Designing a minibinder against Carrier domain-containing protein

Target, Carrier domain-containing protein: MNKNNIKEKLQSVFVDVFDDEDLTISNSTNSDDIEEWDSLNHIALVLSIEKCFNIRFMTGEVQSLNDVGEMIKLLEEKTSINS

Starting binder: SPEEELEFVISRIEEAAEEFKENPEEEVVEFAYGKIKYFVKLFKENGAEGPEEAAKRLIEIFAKLEKADPEIFGKYEDGFYELLEELLQ

Predicted starting complex, target first:
């Protein structure tokens, strides 16, 4: 998938997980920017992304998932393997 | 549906046990613990039925984690059983 399509899907996932219709993500958005992004909601976010993109994260990859820009890079890589 | 979400989450916890078998790092167990905590939260929030069935699946997961690395599992064992008790309440 290209980065714009990934970002659109990811936007919907963030809105759903944080239950905030007004939430907007950018490449610079990280866990410090969203007050509700605690350890439990991080788990929820990771699982929701796996479901949305039909992928699996290895535990070592999850640590790079604190930052939307890094998420998009990793998702681009994982969704490109199937093509 | 709430039932499909619960099944999705617990199946991913089962996959984490397989990851730990292949790569027994403490980080893998720690993340599995977080997923179990999330599962218990969802189970209770959704008013789901069959906590004994869910508990049996979690116990099988604990056995796989312990077999793969008893020392690392032991660091989290009390926490895992506290979550199991919470599920059965």
């Amino acid at each position: 998938m290209n980065k714009n399509n990934i970002k659109e899907k990811l936007q919907s996932v963030f809105v759903d997980v944080f239950d905030d219709e007004d939430l907007t993500i950018s490449n610079s958005t990280n866990s410090d920017d969203i007050e509700e992004w605690d350890s439990l909601n991080h788990i929820a976010l990771v699982l929701s992304i796996e479901k949305c993109f039909n992928i699996r994260f290895m535990t070592g990859e999850v640590q790079s998932l604190n930052d939307v820009g890094e998420m998009i890079k990793l998702l681009e890589e994982k969704t490109s393997i199937n093509s | 549906s709430p039932e499909e979400e619960l099944e999705f989450v617990i199946s991913r916890i089962e996959e984490a046990a397989e990851e730990f078998k292949e790569n027994p790092e403490e980080e893998v167990v720690e993340f599995a613990y977080g997923k179990i905590k999330y599962f218990v939260k969802l189970f209770k929030e959704n008013g789901a039925e069959g906590p004994e069935e869910a508990a049996k699946r979690l116990i099988e997961i604990f056995a796989k984690l312990e077999k793969a690395d008893p020392e690392i599992f032991g660091k989290y064992e009390d926490g895992f059983y506290e979550l199991l008790e919470e599920l059965l309440q």

All structures and binding outcomes here are computed predictions, not laboratory measurements.

Design 1. Could E5V, in the binder's first helix, give it a tighter hold on the target?

Prediction: No, the modelled hold is far looser. Binder E5 forms a salt bridge with target K51, which uncharged valine cannot make, and the mutant has no reliable placement on the target. Losing the charge pair may be the cause, though valine also suits a helix less well. The starting binder remains the incumbent, the best design so far and the base for the next mutation.

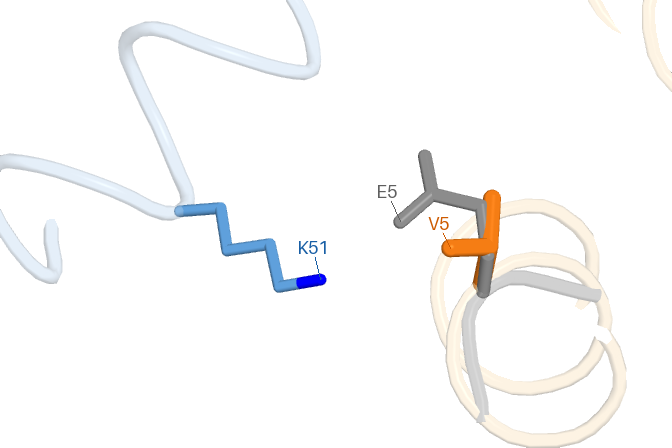
E5V overlaid on the earlier pose beside target K51, with the old side chain gray, the new one orange and the target residue blue. Here and below, any dashes link polar atoms that lie close in one sampled model; the text counts only contacts that most of the models share.

Design 2. Does R12M, in the binder's first helix, improve complementarity at the interface?

Prediction: No, predicted binding worsens greatly. Binder R12 lies against target L47, E50 and R56, forms a salt bridge with E50 and hydrogen bonds to the backbone of I55. Methionine removes a positive charge close to target R56, yet the arrangement of the complex becomes uncertain. Arginine's polar bonds probably outweigh that repulsion, and R12 stays.

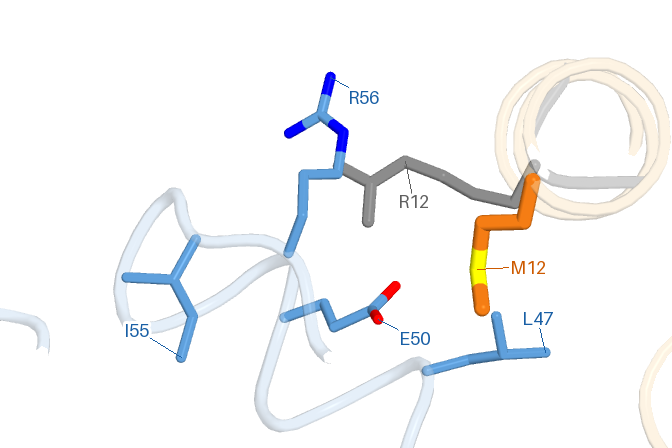
R12M overlaid on the earlier pose, with target L47, E50, I55 and R56.

Design 3. Is V28L, in the binder's second helix, bad news for binding?

Prediction: Yes, binding is expected to suffer badly. Binder V28 rests against target T59, whereas the leucine version cannot be placed with confidence. Both side chains are hydrophobic, so the trouble may be leucine's extra length or different branching. The incumbent stands.

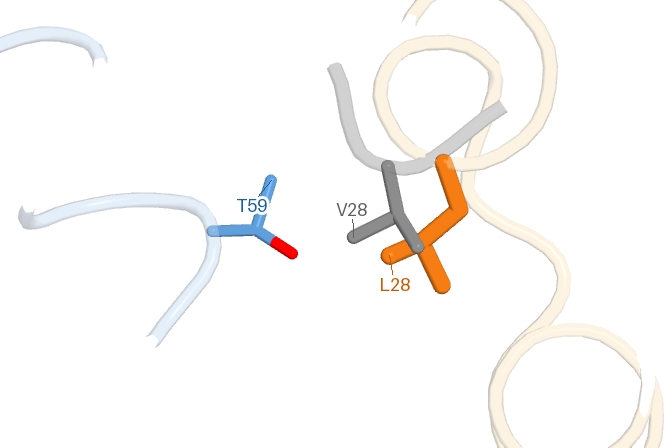
V28L beside target T59.

Design 4. Could V28Q, at the same binder position, tighten the hold?

Prediction: No, the computed hold is looser. Glutamine keeps the contact with target T59 and adds a hydrogen bond to it. Elsewhere, however, binder E15 stops packing against target R56, and binder E19 loses both its contact with target M58 and its bond to the T59 backbone. A longer side chain here seems to disturb neighbouring contacts, so V28 is kept.

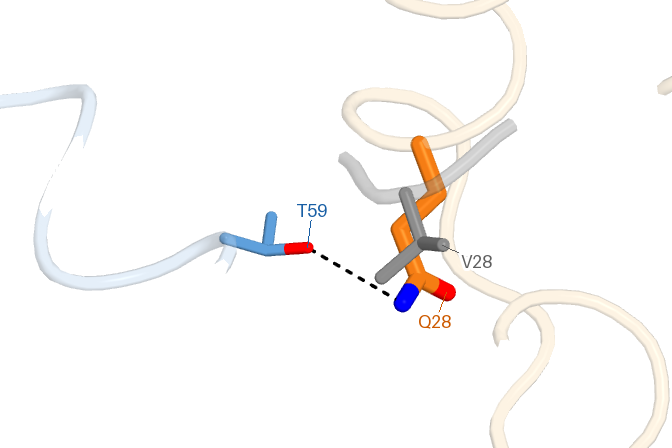
V28Q beside target T59.

Design 5. Does F31N, in the binder's second helix, improve the fit with the target?

Prediction: No, predicted binding is about unchanged. The ring of binder F31 touches target I43, V46, T59 and V62. Asparagine reaches only T59 but hydrogen bonds to it, while binder R12 loses its bond to the backbone of target I55. The new bond may offset the losses, or the ring may contribute less than its reach suggests. The mutation is not carried forward.

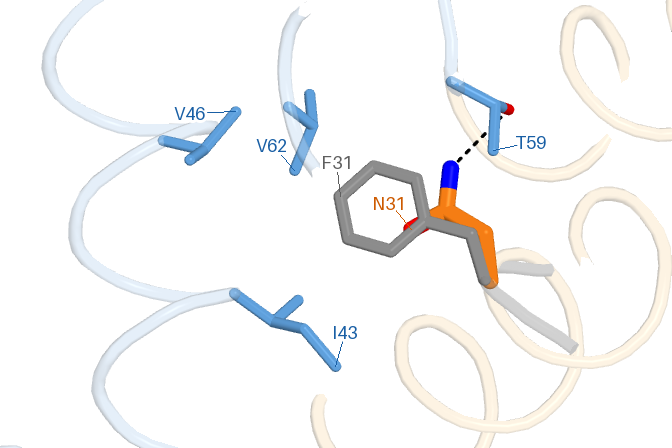
F31N with target I43, V46, T59 and V62.

Design 6. Does E19D, in the binder's first helix, spell trouble for binding?

Prediction: Yes, modelled binding suffers. Binder E19 lies against target M58 and hydrogen bonds to both the backbone and side chain of target T59. Aspartate makes no lasting contact, and the packing of binder E15 against target R56 goes too. Aspartate has the same charge but is one carbon shorter, which suggests that reach matters. E19 stays.

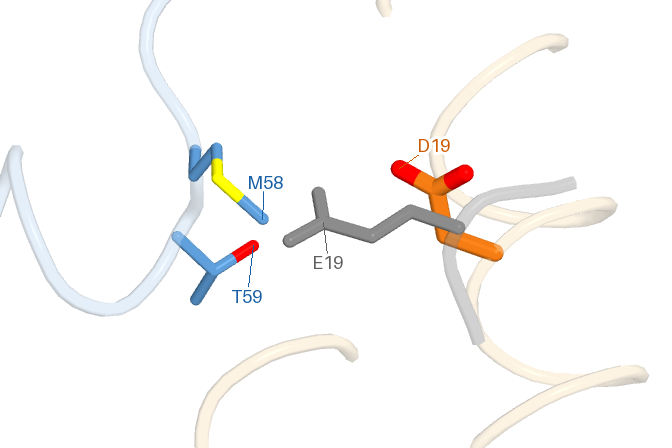
E19D with target M58 and T59.

Design 7. Could E19R give the binder a firmer grip?

Prediction: No, the expected grip is much weaker. With arginine replacing the glutamate that engages target M58 and T59, no dependable binding geometry emerges. Glutamate accepts hydrogen bonds, whereas arginine's side chain is a bulky, positive donor, probably a poor match for the groups around T59. The incumbent is unchanged.

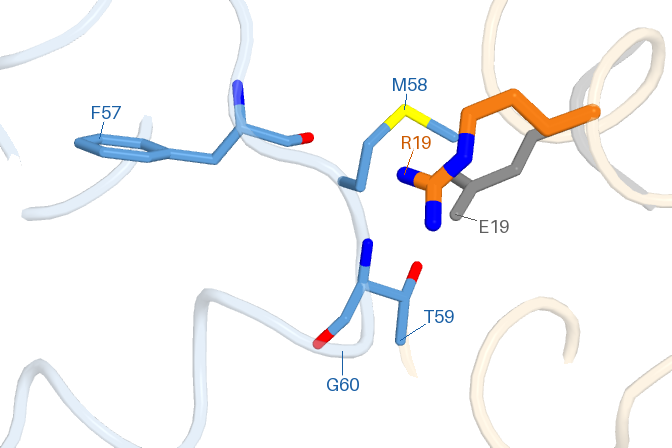
E19R overlaid on the earlier pose, with target F57, M58, T59 and G60.

Design 8. Does E5P, in the binder's first helix, make the interface more complementary?

Prediction: No, computed binding is far worse. Proline cannot replace the salt bridge from binder E5 to target K51, and the binder's position becomes uncertain, as it does with valine. Proline also lacks a backbone amide hydrogen and may distort the helix. E5 is retained.

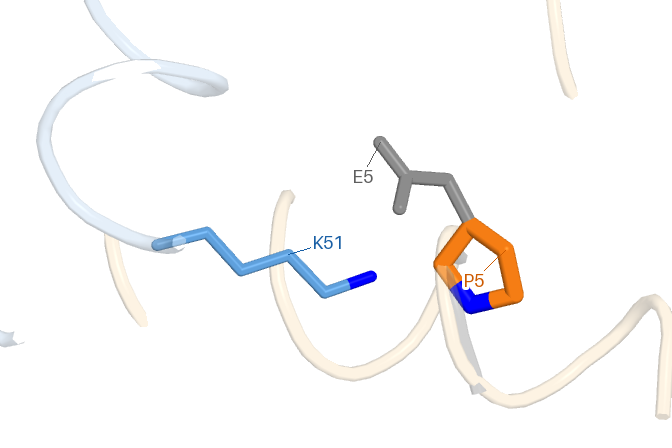
E5P overlaid on the earlier pose, with target K51.

Design 9. Is F31L, in the binder's second helix, bad news for binding?

Prediction: No, it is good news: predicted binding rises. Leucine keeps the contacts with target T59 and V62 and gives up those with I43 and V46, while binder E27 stops touching target T59. These losses do not explain the gain, though a smaller hydrophobic side chain may sit more comfortably than the ring. The F31L design becomes the incumbent.

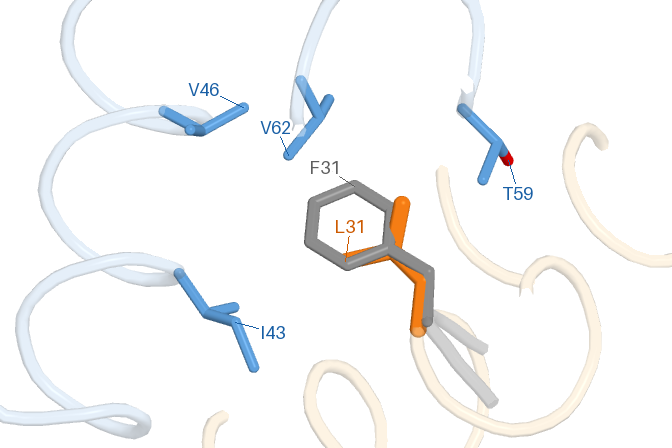
F31L with target I43, V46, T59 and V62.

Design 10. Could E19I, in the first helix, give the binder a tighter hold?

Prediction: No, the modelled hold is far looser. Isoleucine might seem a suitable partner for hydrophobic target M58, but it cannot reproduce the hydrogen bonds from binder E19 to target T59. Their loss is a plausible reason why this design finds no convincing position on the target. The incumbent still carries F31L alone.

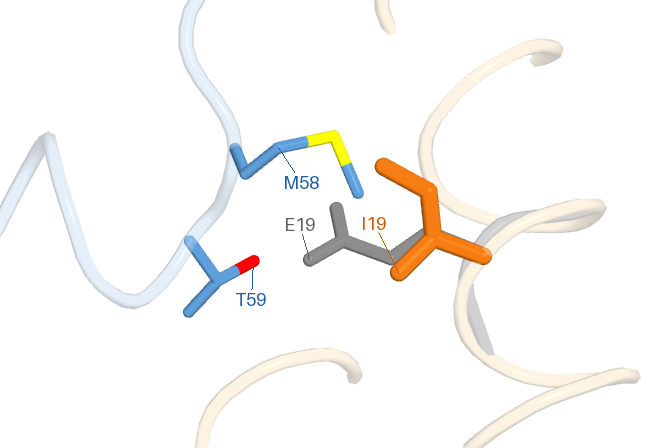
E19I overlaid on the earlier pose, with target M58 and T59.

Design 11. Does L31Q, in the binder's second helix, improve complementarity with the target?

Prediction: No, predicted binding worsens sharply. Like leucine, glutamine touches target T59 and V62. It adds a hydrogen bond to the T59 backbone, and binder E27 regains contact with T59. But binder E19 loses its own bond to that backbone, along with its contact with target M58. Glutamine may be gaining its bond at the expense of a more valuable one. L31 stays.

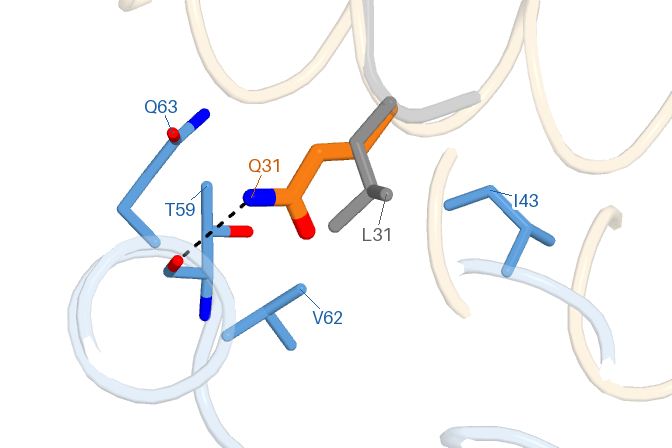
L31Q with target I43, T59, V62 and Q63.

Design 12. Is F8Q, in the binder's first helix, a setback for binding?

Prediction: Yes, computed binding suffers heavily. Binder F8 lies across target L47, E50 and K51, and with glutamine there the complex is no longer well defined. The ring probably covers L47 and the hydrocarbon stems of the charged residues in a way that a slimmer, polar side chain cannot. The incumbent keeps F8.

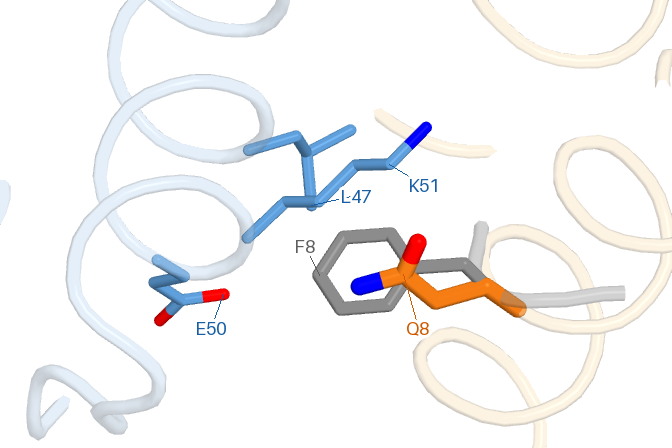
F8Q with target L47, E50 and K51.

Design 13. Could K37L, in the second helix, strengthen the binder's hold?

Prediction: Yes, a tighter hold is predicted. Binder position 37 touches target L40 both before and after the mutation. Since the partner is the same, the gain may come from giving that leucine a fully hydrophobic neighbour in place of a flexible, charged one. K37L joins F31L in the new incumbent.

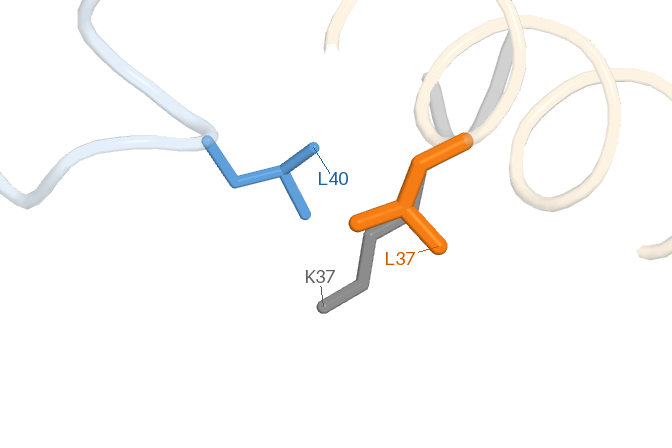
K37L beside target L40.

Design 14. Does F8E, in the binder's first helix, improve the match between the surfaces?

Prediction: No, modelled binding is much worse. Glutamate touches target K51 and forms a salt bridge with it, but loses the ring's contacts with target L47 and E50. Binder R12 also loses its bond to the backbone of target I55, and binder E15 its packing against target R56. Together with F8Q, this suggests that nonpolar coverage is worth more here than a charge pair. The mutation is dropped.

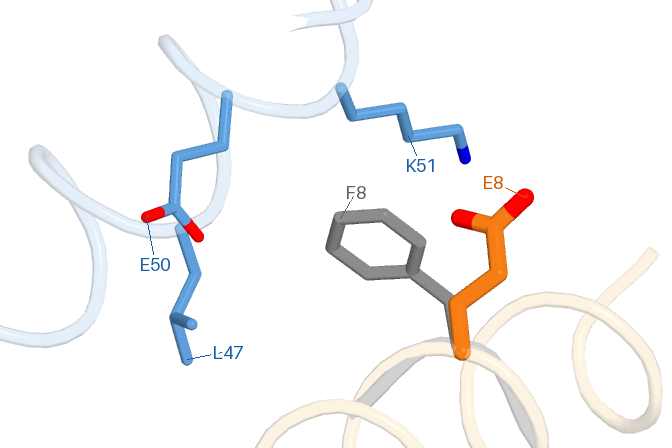
F8E with target L47, E50 and K51.

Design 15. Is E19K, in the binder's first helix, bad news for binding?

Prediction: Yes, binding is expected to fall steeply. Lysine still hydrogen bonds to target T59, but lacks glutamate's bond to its backbone and the contact with target M58. Binder E27 comes against T59 while binder V28 leaves it, and binder E15 no longer packs against target R56. All the replacements tried at position 19 point to a need for both glutamate's length and its ability to accept hydrogen bonds. E19 remains.

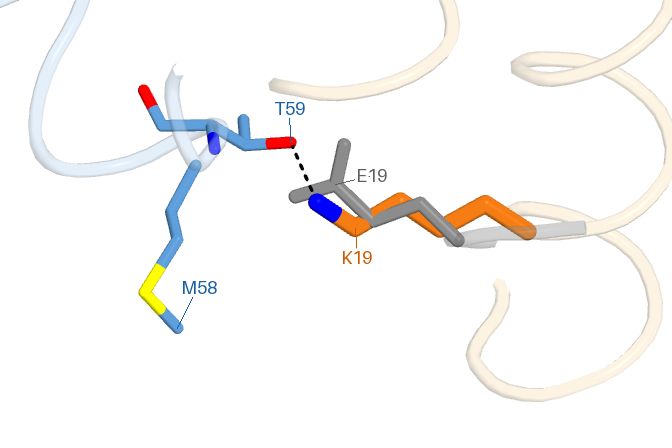
E19K with target M58 and T59.

Design 16. Could E15A, in the first helix, give the binder a tighter hold on the target?

Prediction: No, the computed hold stays similar. Binder E15 lies against target R56 and forms a salt bridge with it, while alanine keeps only the packing. The bridge apparently adds little, perhaps because water competes for both charges. The incumbent keeps E15.

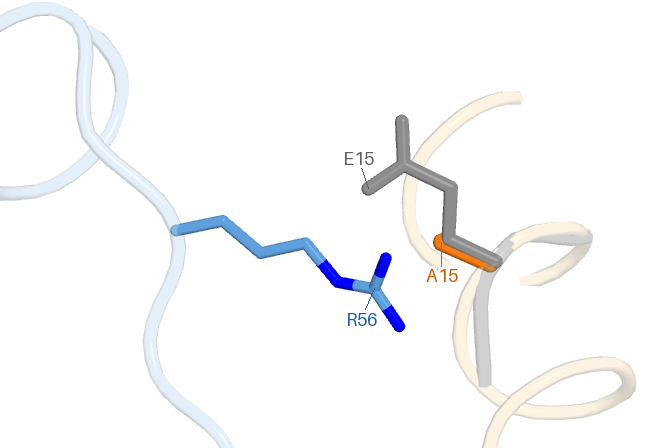
E15A beside target R56.

The best design overall is design 13, which carries F31L and K37L. It is predicted to bind far better than the starting binder, and its interface is modelled with confidence.

Final binder: SPEEELEFVISRIEEAAEEFKENPEEEVVELAYGKILYFVKLFKENGAEGPEEAAKRLIEIFAKLEKADPEIFGKYEDGFYELLEELLQ

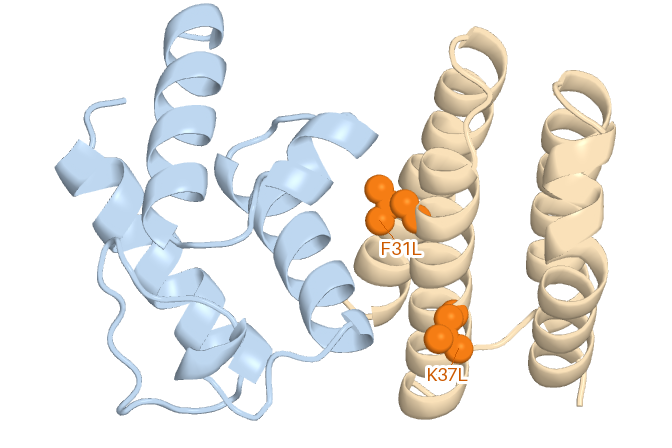
The whole final complex, with the target pale blue, the binder pale orange and the side chains changed by F31L and K37L as orange spheres.

On the binder's first helix, the predictions favor an aromatic ring at position 8 over target L47, E50 and K51, arginine at 12 to bond with target E50 and the I55 backbone, and glutamate at 19 to reach the target loop at M58 and T59. Binder position 5 does better with glutamate than with valine or proline, although its salt bridge is absent from the final interface, so helix stability may be part of the reason. Position 15 tolerates alanine.

On the binder's second helix, the predictions favor modestly sized hydrophobic side chains: valine at 28 against target T59, leucine at 31 against target T59 and V62, and leucine at 37 against target L40. Binder V9, E27, K35, Y38 and K41 also touch the target, but their preferences are untested.

The predictions argue against lengthening binder residue 28, making residue 8 polar, removing the polar head of R12, or changing the reach or charge of E19. They also argue against adding a hydrogen bond or salt bridge at the cost of established contacts with the target's loop residues, as happens with glutamine at binder position 28 or 31 and glutamate at 8.